The starting design was a nanobody modelled against a DNA-binding MarR family transcriptional regulator from Aurantimonas. Residues are numbered sequentially along each chain, not by an antibody scheme.

Target: MPKIKNPSTTQLLPKIFAINRSIRGLMGLKLAEIGLYPGQDELLLALSPETGTNVSRLADSLRIRPSTVSKMVRYLAAQGLVERAGDPHDARLTFICITPSGTEMQRRIKEVWQSIEQGFREMDDRNRVERDLRLIEEFLRKPRSSS

Starting nanobody: EVQLVESGGGVVQPGGSLRLSCAASGFTLSTLNTYWYRQAAGIERELIASITRSGRTSYVDSVKGRFTISRDNSENTMYLQMNSLRAEDTGLYYCARGRPIGGDASEYEGELKKYWGQGTLVTVSS

The two are predicted to dock like this:
Amino acid sequence: MPKIKNPSTTQLLPKIFAINRSIRGLMGLKLAEIGLYPGQDELLLALSPETGTNVSRLADSLRIRPSTVSKMVRYLAAQGLVERAGDPHDARLTFICITPSGTEMQRRIKEVWQSIEQGFREMDDRNRVERDLRLIEEFLRKPRSSS
Amino acid sequence: EVQLVESGGGVVQPGGSLRLSCAASGFTLSTLNTYWYRQAAGIERELIASITRSGRTSYVDSVKGRFTISRDNSENTMYLQMNSLRAEDTGLYYCARGRPIGGDASEYEGELKKYWGQGTLVTVSS
Repeated sequence: MPKIKNPSTTQLLPKIFAINRSIRGLMGLKLAEIGLYPGQDELLLALSPETGTNVSRLADSLRIRPSTVSKMVRYLAAQGLVERAGDPHDARLTFICITPSGTEMQRRIKEVWQSIEQGFREMDDRNRVERDLRLIEEFLRKPRSSS
Repeated sequence: EVQLVESGGGVVQPGGSLRLSCAASGFTLSTLNTYWYRQAAGIERELIASITRSGRTSYVDSVKGRFTISRDNSENTMYLQMNSLRAEDTGLYYCARGRPIGGDASEYEGELKKYWGQGTLVTVSS
């Protein structure tokens, strides 16, 4: 097998990838304990108990493809966490609405997220870490136009 | 004219029961998903129960096993049977039909302008 050389600790991109993989692994385990797959937590948290939405708005909000949203919605509806509703006079308007069971799952998701956040709050130098992460985020959001 | 009128609220002791009614006019309840919400003082309105067009029900954990949503299509009326009432169940109870689309309620407003009844007050006190 070809040997992949580990990058030095001064290189940011490999570190960011390693952090992302670690977070995804931790989130996957904790979400599985409440019956969810990664990504379903963000979709459920984007829903309001007082209003409906549609696939297009969810896709834009989550920055993912509408087909991915549709697949997740079908899955969550089978679990009774969301429901589809339509305008009874225009079948082209399909709304996604959270169910009461889904709102309980939102609470459980927030508890999962909070448990991870509690671990971060116990880190040494947390405020410095937060500032550095913000700098990285701002750098990555910078437009890549003519410059 | 589309209307939803809640009734059946009142004062009851802990452990007691009440049956709330939501009488609908101007539309047929079984053609839409319909909902019960409650709002205690100082708290956001909470979705607590739903019944779909096909009759499938859903509840939040705090009321599951104590509250039962149902529909009588011959009377065009939805009900919420509330048993084993607790002090924390005190609040204003609303029935609702449909939901506006989030962020732009006007997109759902066509024929379905009235989403809420006026509410009926439930007080659970010793």

The binder used its framework as well as its three CDR loops. Its L47, S50, S58 and V60 gathered around target P100, at the start of a helix, while its Y37 hydrogen-bonded to the backbone of target P49. In CDR1, N33 and Y35 hydrogen-bonded to target E83. CDR3 lay across target P49 to G52, F95 and C97, and reached target R57 and P88. All structures and outcomes here are a computational model's predictions, not laboratory measurements. Each variant was made from the best design so far, called the incumbent.

The first variant was S58N+E107Y. In CDR2, S58 had rested on target P100 and hydrogen-bonded to both the backbone and side chain of target S101, while E107 in CDR3 had formed a salt bridge with target R57. The result was a predicted loss. The model could not place this binder with confidence, and either disturbed site might have been responsible.

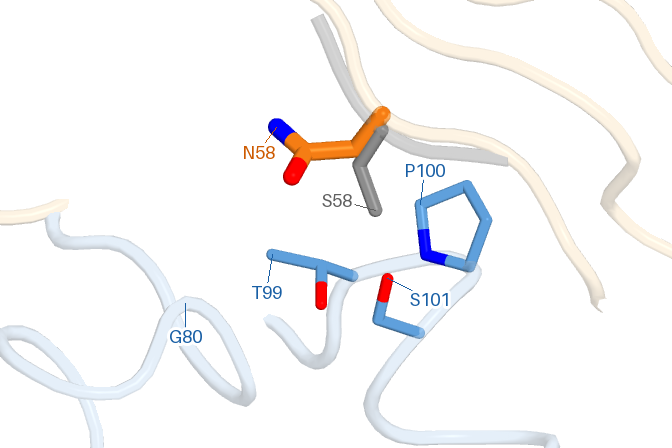
S58N is overlaid on the incumbent's pose near target G80, T99, P100 and S101, with the old side chain gray, the new one orange and target residues blue. These views use one predicted model apiece and draw its polar contacts as dashes; the text counts only contacts that most of the models share.

Next came S58N alone, replacing the serine that met target P100 and S101. Predicted affinity was lower than the incumbent's, and no reliable pose emerged. Asparagine is also polar, but its longer amide side chain probably could not reproduce the geometry of the serine's hydrogen bonds.

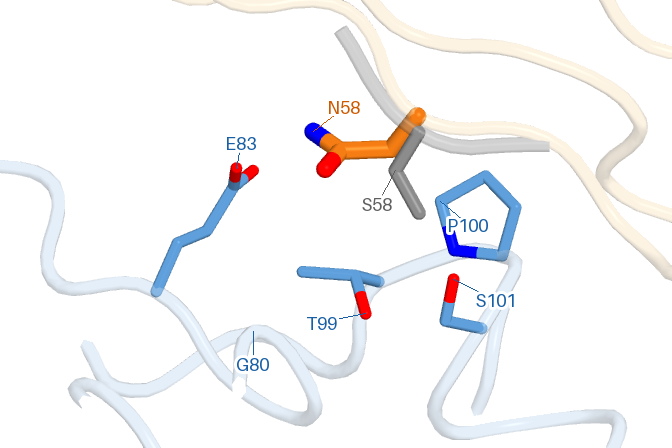
S58N is shown on the incumbent's pose beside target G80, E83, T99, P100 and S101.

T31D put a negative charge at a CDR1 position that had made no consistent contact with the target. It was predicted to be harmful. The binder's placement became uncertain, and the contacts do not explain why, although an effect on loop shape is possible.

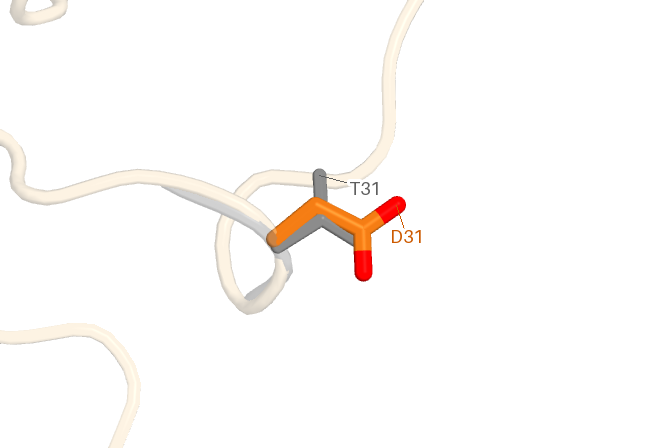
T31D is overlaid on the incumbent's pose, with no target residue near enough to draw.

S58N+I101V combined the change facing target P100 and S101 with a shortening of CDR3's I101, which had leaned on target G52 and F95. The pair was predicted to weaken binding and gave no dependable pose. Since S58N was already unfavorable alone, this said little about the valine.

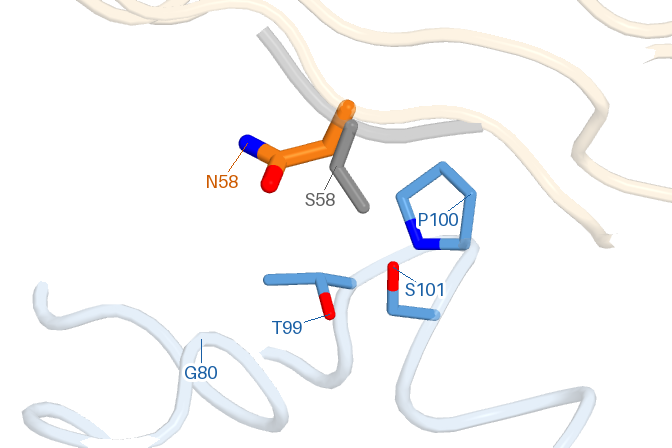
The S58N change of this pair is set on the incumbent's pose by target G80, T99, P100 and S101.

I101V by itself took one carbon from the side chain lying against target G52 and F95. This too was a predicted loss, with no settled placement. The starting arrangement may have depended on the full reach of isoleucine to cover the target's aromatic ring.

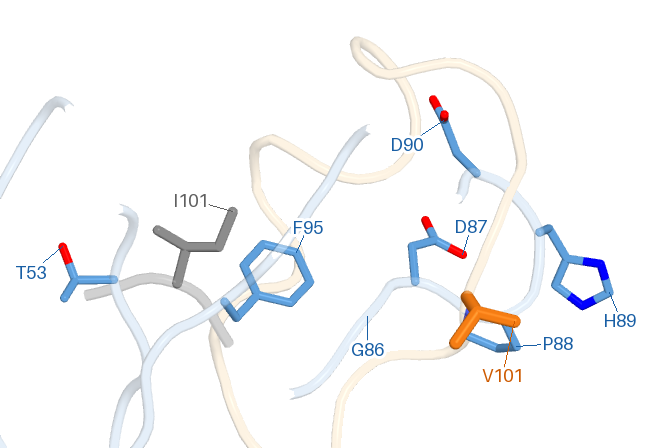
I101V is overlaid on the incumbent's pose near target T53, G86 to D90 and F95.

In Y35G+Y59F, the binder gave up the CDR1 side chain that hydrogen-bonded to target E83, along with the hydroxyl of a CDR2 tyrosine that only grazed target P100 and S101. Predicted affinity fell, and the complex could not be modelled confidently. Losing the bond to E83 is a plausible cause, but neither change was tried separately.

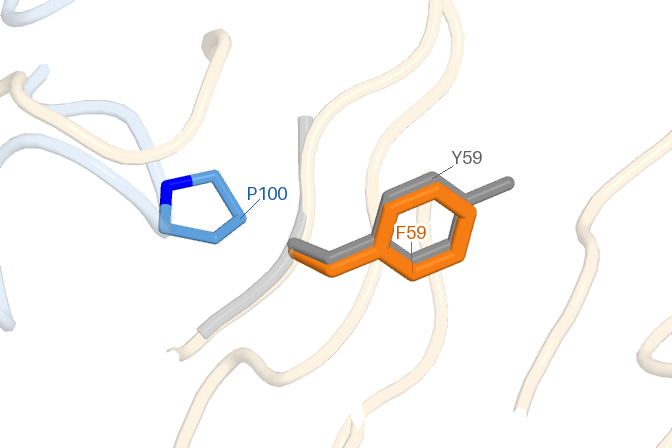
Y59F is shown on the incumbent's pose next to target P100.

Y59N exchanged that same tyrosine, on the fringe of target P100 and S101, for a small amide. The change was predicted to be harmful and left the pose unresolved. So faint a contact hardly accounts for this; the ring may instead have supported the nanobody's own structure around CDR2.

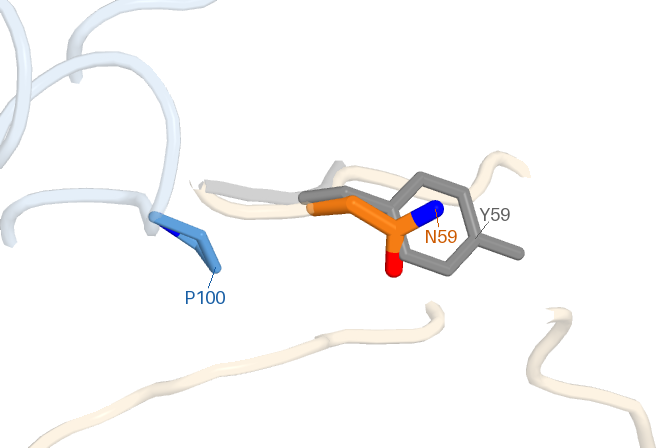
Y59N is overlaid on the incumbent's pose beside target P100.

Y59N+D104E repeated that change and lengthened an acidic CDR3 residue that had just brushed target R57. The outcome was a predicted loss, again without a trustworthy pose. The longer acid did not rescue Y59N, and the starting design remained the incumbent.

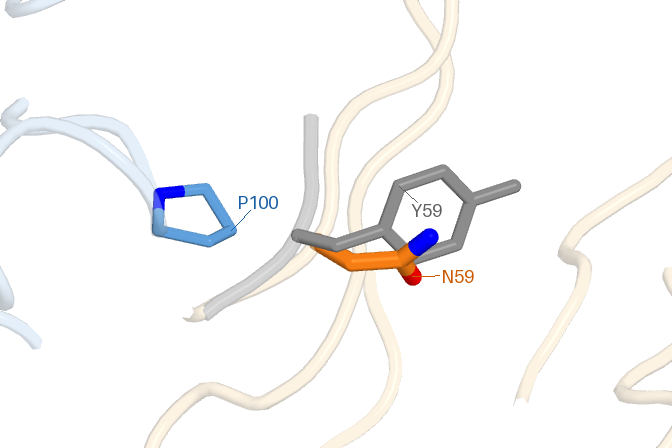
The Y59N change of this pair appears on the incumbent's pose with target P100.

K114F replaced a CDR3 lysine that had no lasting target contact with an aromatic residue. It brought a large predicted gain and became the incumbent. F114 lay against target E50, T51 and C97, and the whole pose shifted. In the framework, R45 gained a salt bridge with target E50, V60 came against target E104, and the backbone of D61 hydrogen-bonded to that same glutamate. A phenyl ring can cover cysteine and the nonpolar parts of threonine and glutamate without burying a charge of its own, so it probably provided an anchor that lysine could not.

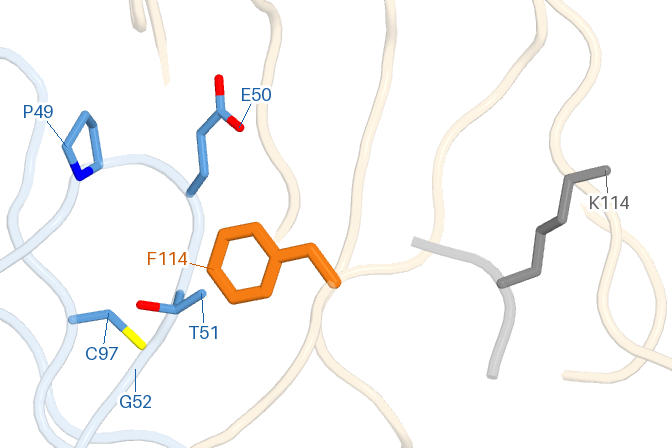
K114F is shown with the old binder laid onto the new pose, among target P49, E50, T51, G52 and C97.

With F114 carried forward, R99P altered a CDR3 arginine that, in the shifted pose, no longer held any steady contact with the target. Predicted affinity was lower. The proline did touch target F95 and C97, but binder D61 lost a salt bridge with target R108, binder Y108 left target L93, and the backbone of binder G110 lost a hydrogen bond to target T53. Proline restricts the backbone and may have reshaped the loop, so that a new local contact came at a greater cost elsewhere.

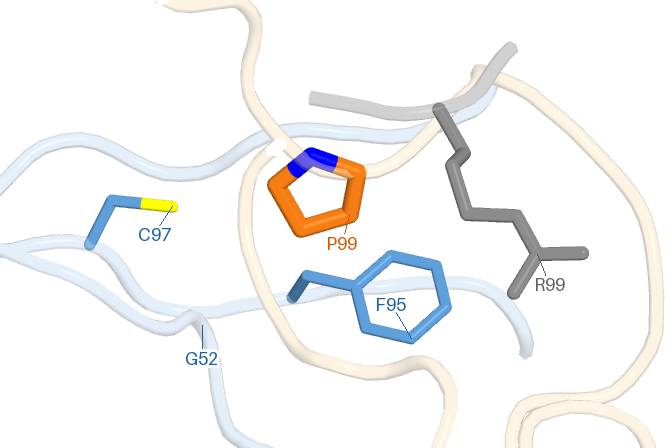
R99P is shown with target G52, F95 and C97.

S58N+F114H changed both the serine at target P100 and S101 and the ring on target E50, T51 and C97. The predicted loss was large, and no convincing pose remained. Histidine is smaller and more polar than phenylalanine and may have suited that patch poorly, but its effect cannot be separated from that of S58N.

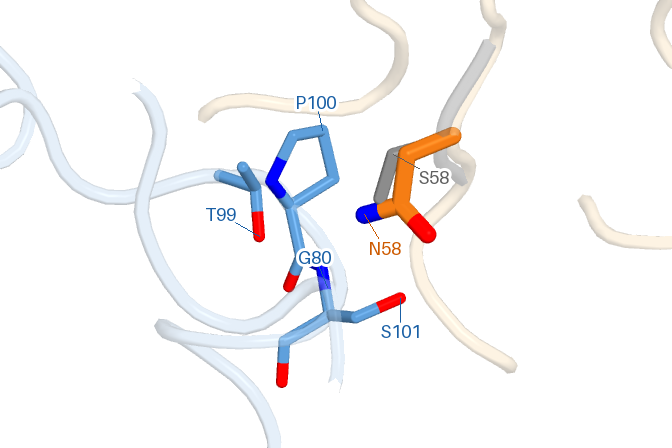
S58N from this variant is laid onto the incumbent's pose near target G80, T99, P100 and S101.

T52S removed a methyl group from a CDR2 threonine that sat against target E83. It was predicted to be harmless but no real help, so the incumbent kept its threonine. The serine only skimmed E83, and binder L47 lost contact with target T103, suggesting that neither contact contributed much.

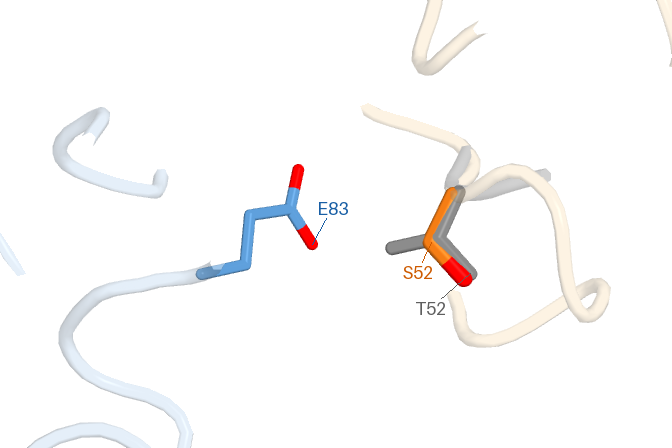
T52S is shown beside target E83.

T52S+E111G joined that change near target E83 to the removal of a CDR3 side chain that had rested on target T51. Together they were predicted to weaken binding greatly, and the binder could not be placed reliably. Because T52S alone was neutral, E111G was the likelier cause, though the two might have interacted. Glycine would both remove the packing and loosen the loop leading to F114.

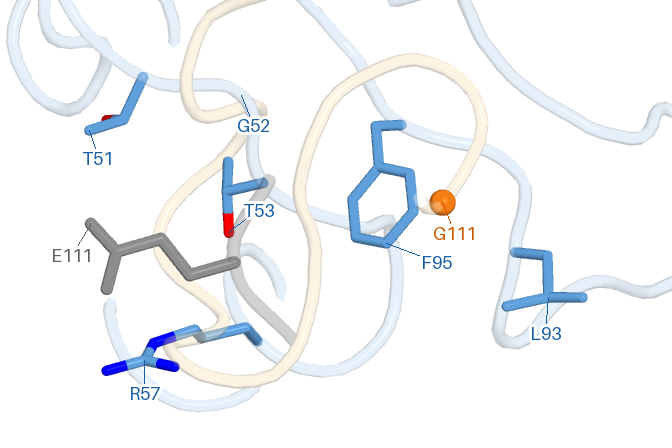
E111G is overlaid on the incumbent's pose near target T51, G52, T53, R57, L93 and F95.

S58D+I101V placed an acid where serine had met target P100 and S101, and shortened the isoleucine that by now lay on target G86, L93 and F95. The pair was predicted to strengthen binding, and both changes passed into the new incumbent. D58 kept the serine's contacts and added a hydrogen bond to target T99. V101 had no regular partner, while the binder's own P100 came against target F95. Backbone hydrogen bonds were lost from binder E109 to target R57 and from binder G110 to target T53 and N54.

The start of a helix exposes backbone NH groups, and here the hydroxyls of target T99 and S101 offered further donors. Such a site could favor aspartate's charged carboxylate over the similarly sized but neutral amide of asparagine. This remains an inference, because S58D was never tried alone and the earlier result for I101V came from a different pose.

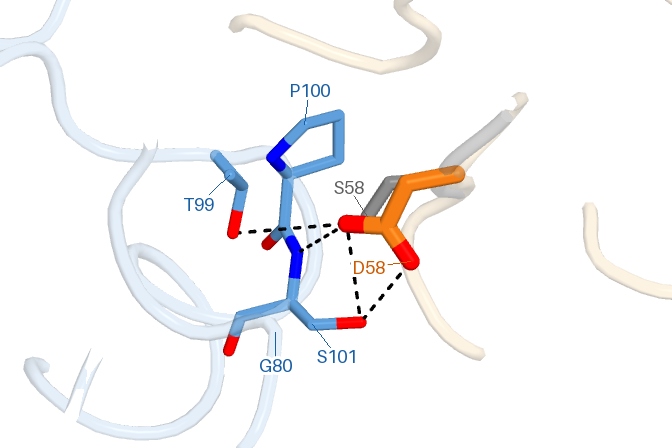
S58D is shown with target G80, T99, P100 and S101.

L112G stripped the side chain from a CDR3 leucine that covered target G52 and F95 and shared a backbone hydrogen bond with G52. Predicted affinity was lower. The backbone bond survived, but the packing disappeared, as did a hydrogen bond from binder N33 to the backbone of target R84. New contacts from binder R45, L47 and R99 to target E50, I98 and F95, respectively, did not compensate. The leucine's nonpolar bulk therefore seems to have mattered beyond its backbone pairing.

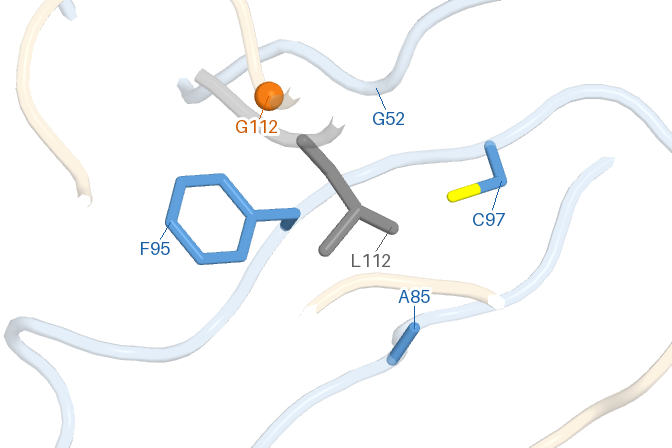
L112G is shown among target G52, A85, F95 and C97.

D58V put a branched, nonpolar side chain in place of the aspartate that rested on target P100 and hydrogen-bonded to target T99 and S101. A large predicted loss followed, with no credible pose. Valine's side chain cannot form hydrogen bonds, so it would probably cover those polar groups without satisfying them.

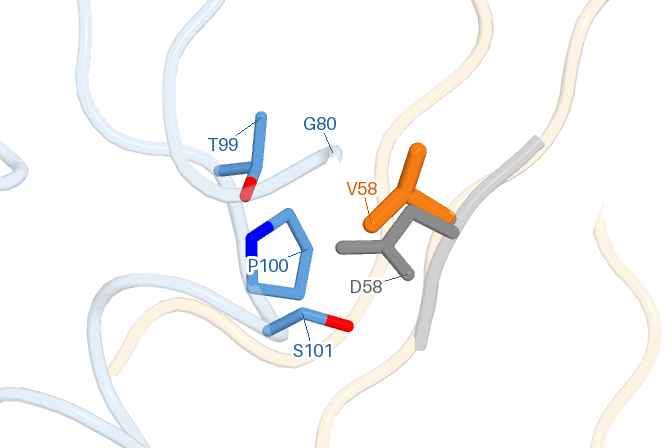
D58V is overlaid on the incumbent's pose near target G80, T99, P100 and S101.

The best design overall was S58D+I101V+K114F, with a confidently modelled interface and a predicted affinity far higher than the start's.

Final nanobody: EVQLVESGGGVVQPGGSLRLSCAASGFTLSTLNTYWYRQAAGIERELIASITRSGRTDYVDSVKGRFTISRDNSENTMYLQMNSLRAEDTGLYYCARGRPVGGDASEYEGELKFYWGQGTLVTVSS

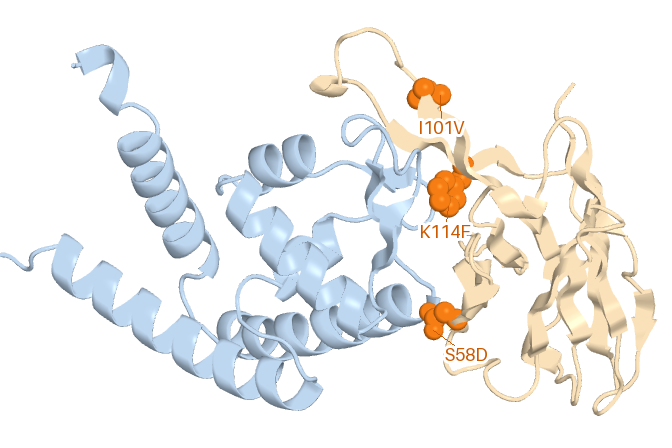
The whole final complex is shown with the target pale blue, the binder pale orange and the side chains that differ from the start as orange spheres.

For this target, the predictions favor a binder that holds two neighboring patches. On the one formed by target E50 to G52, F95 and C97, they favor nonpolar bulk from CDR3: phenylalanine at 114, the only single change to give a predicted gain, and leucine at 112, both also pairing with the target's backbone. At target T99 to S101, they favor a compact hydrogen-bonding residue at binder position 58, either serine or, alongside V101, aspartate. In the final model, binder L47, S50 and V60 surrounded target P100, and polar support came from binder N33 and Y35 at target E83, Y37 at target P49, R45 at target E50 and Y108 at target D60.

In the binder, the predictions argue against asparagine or valine at 58, proline at 99, and glycine at 112 or probably 111. They also counsel care with residues that scarcely meet the target, since T31D and Y59N were each predicted to weaken the starting design's binding.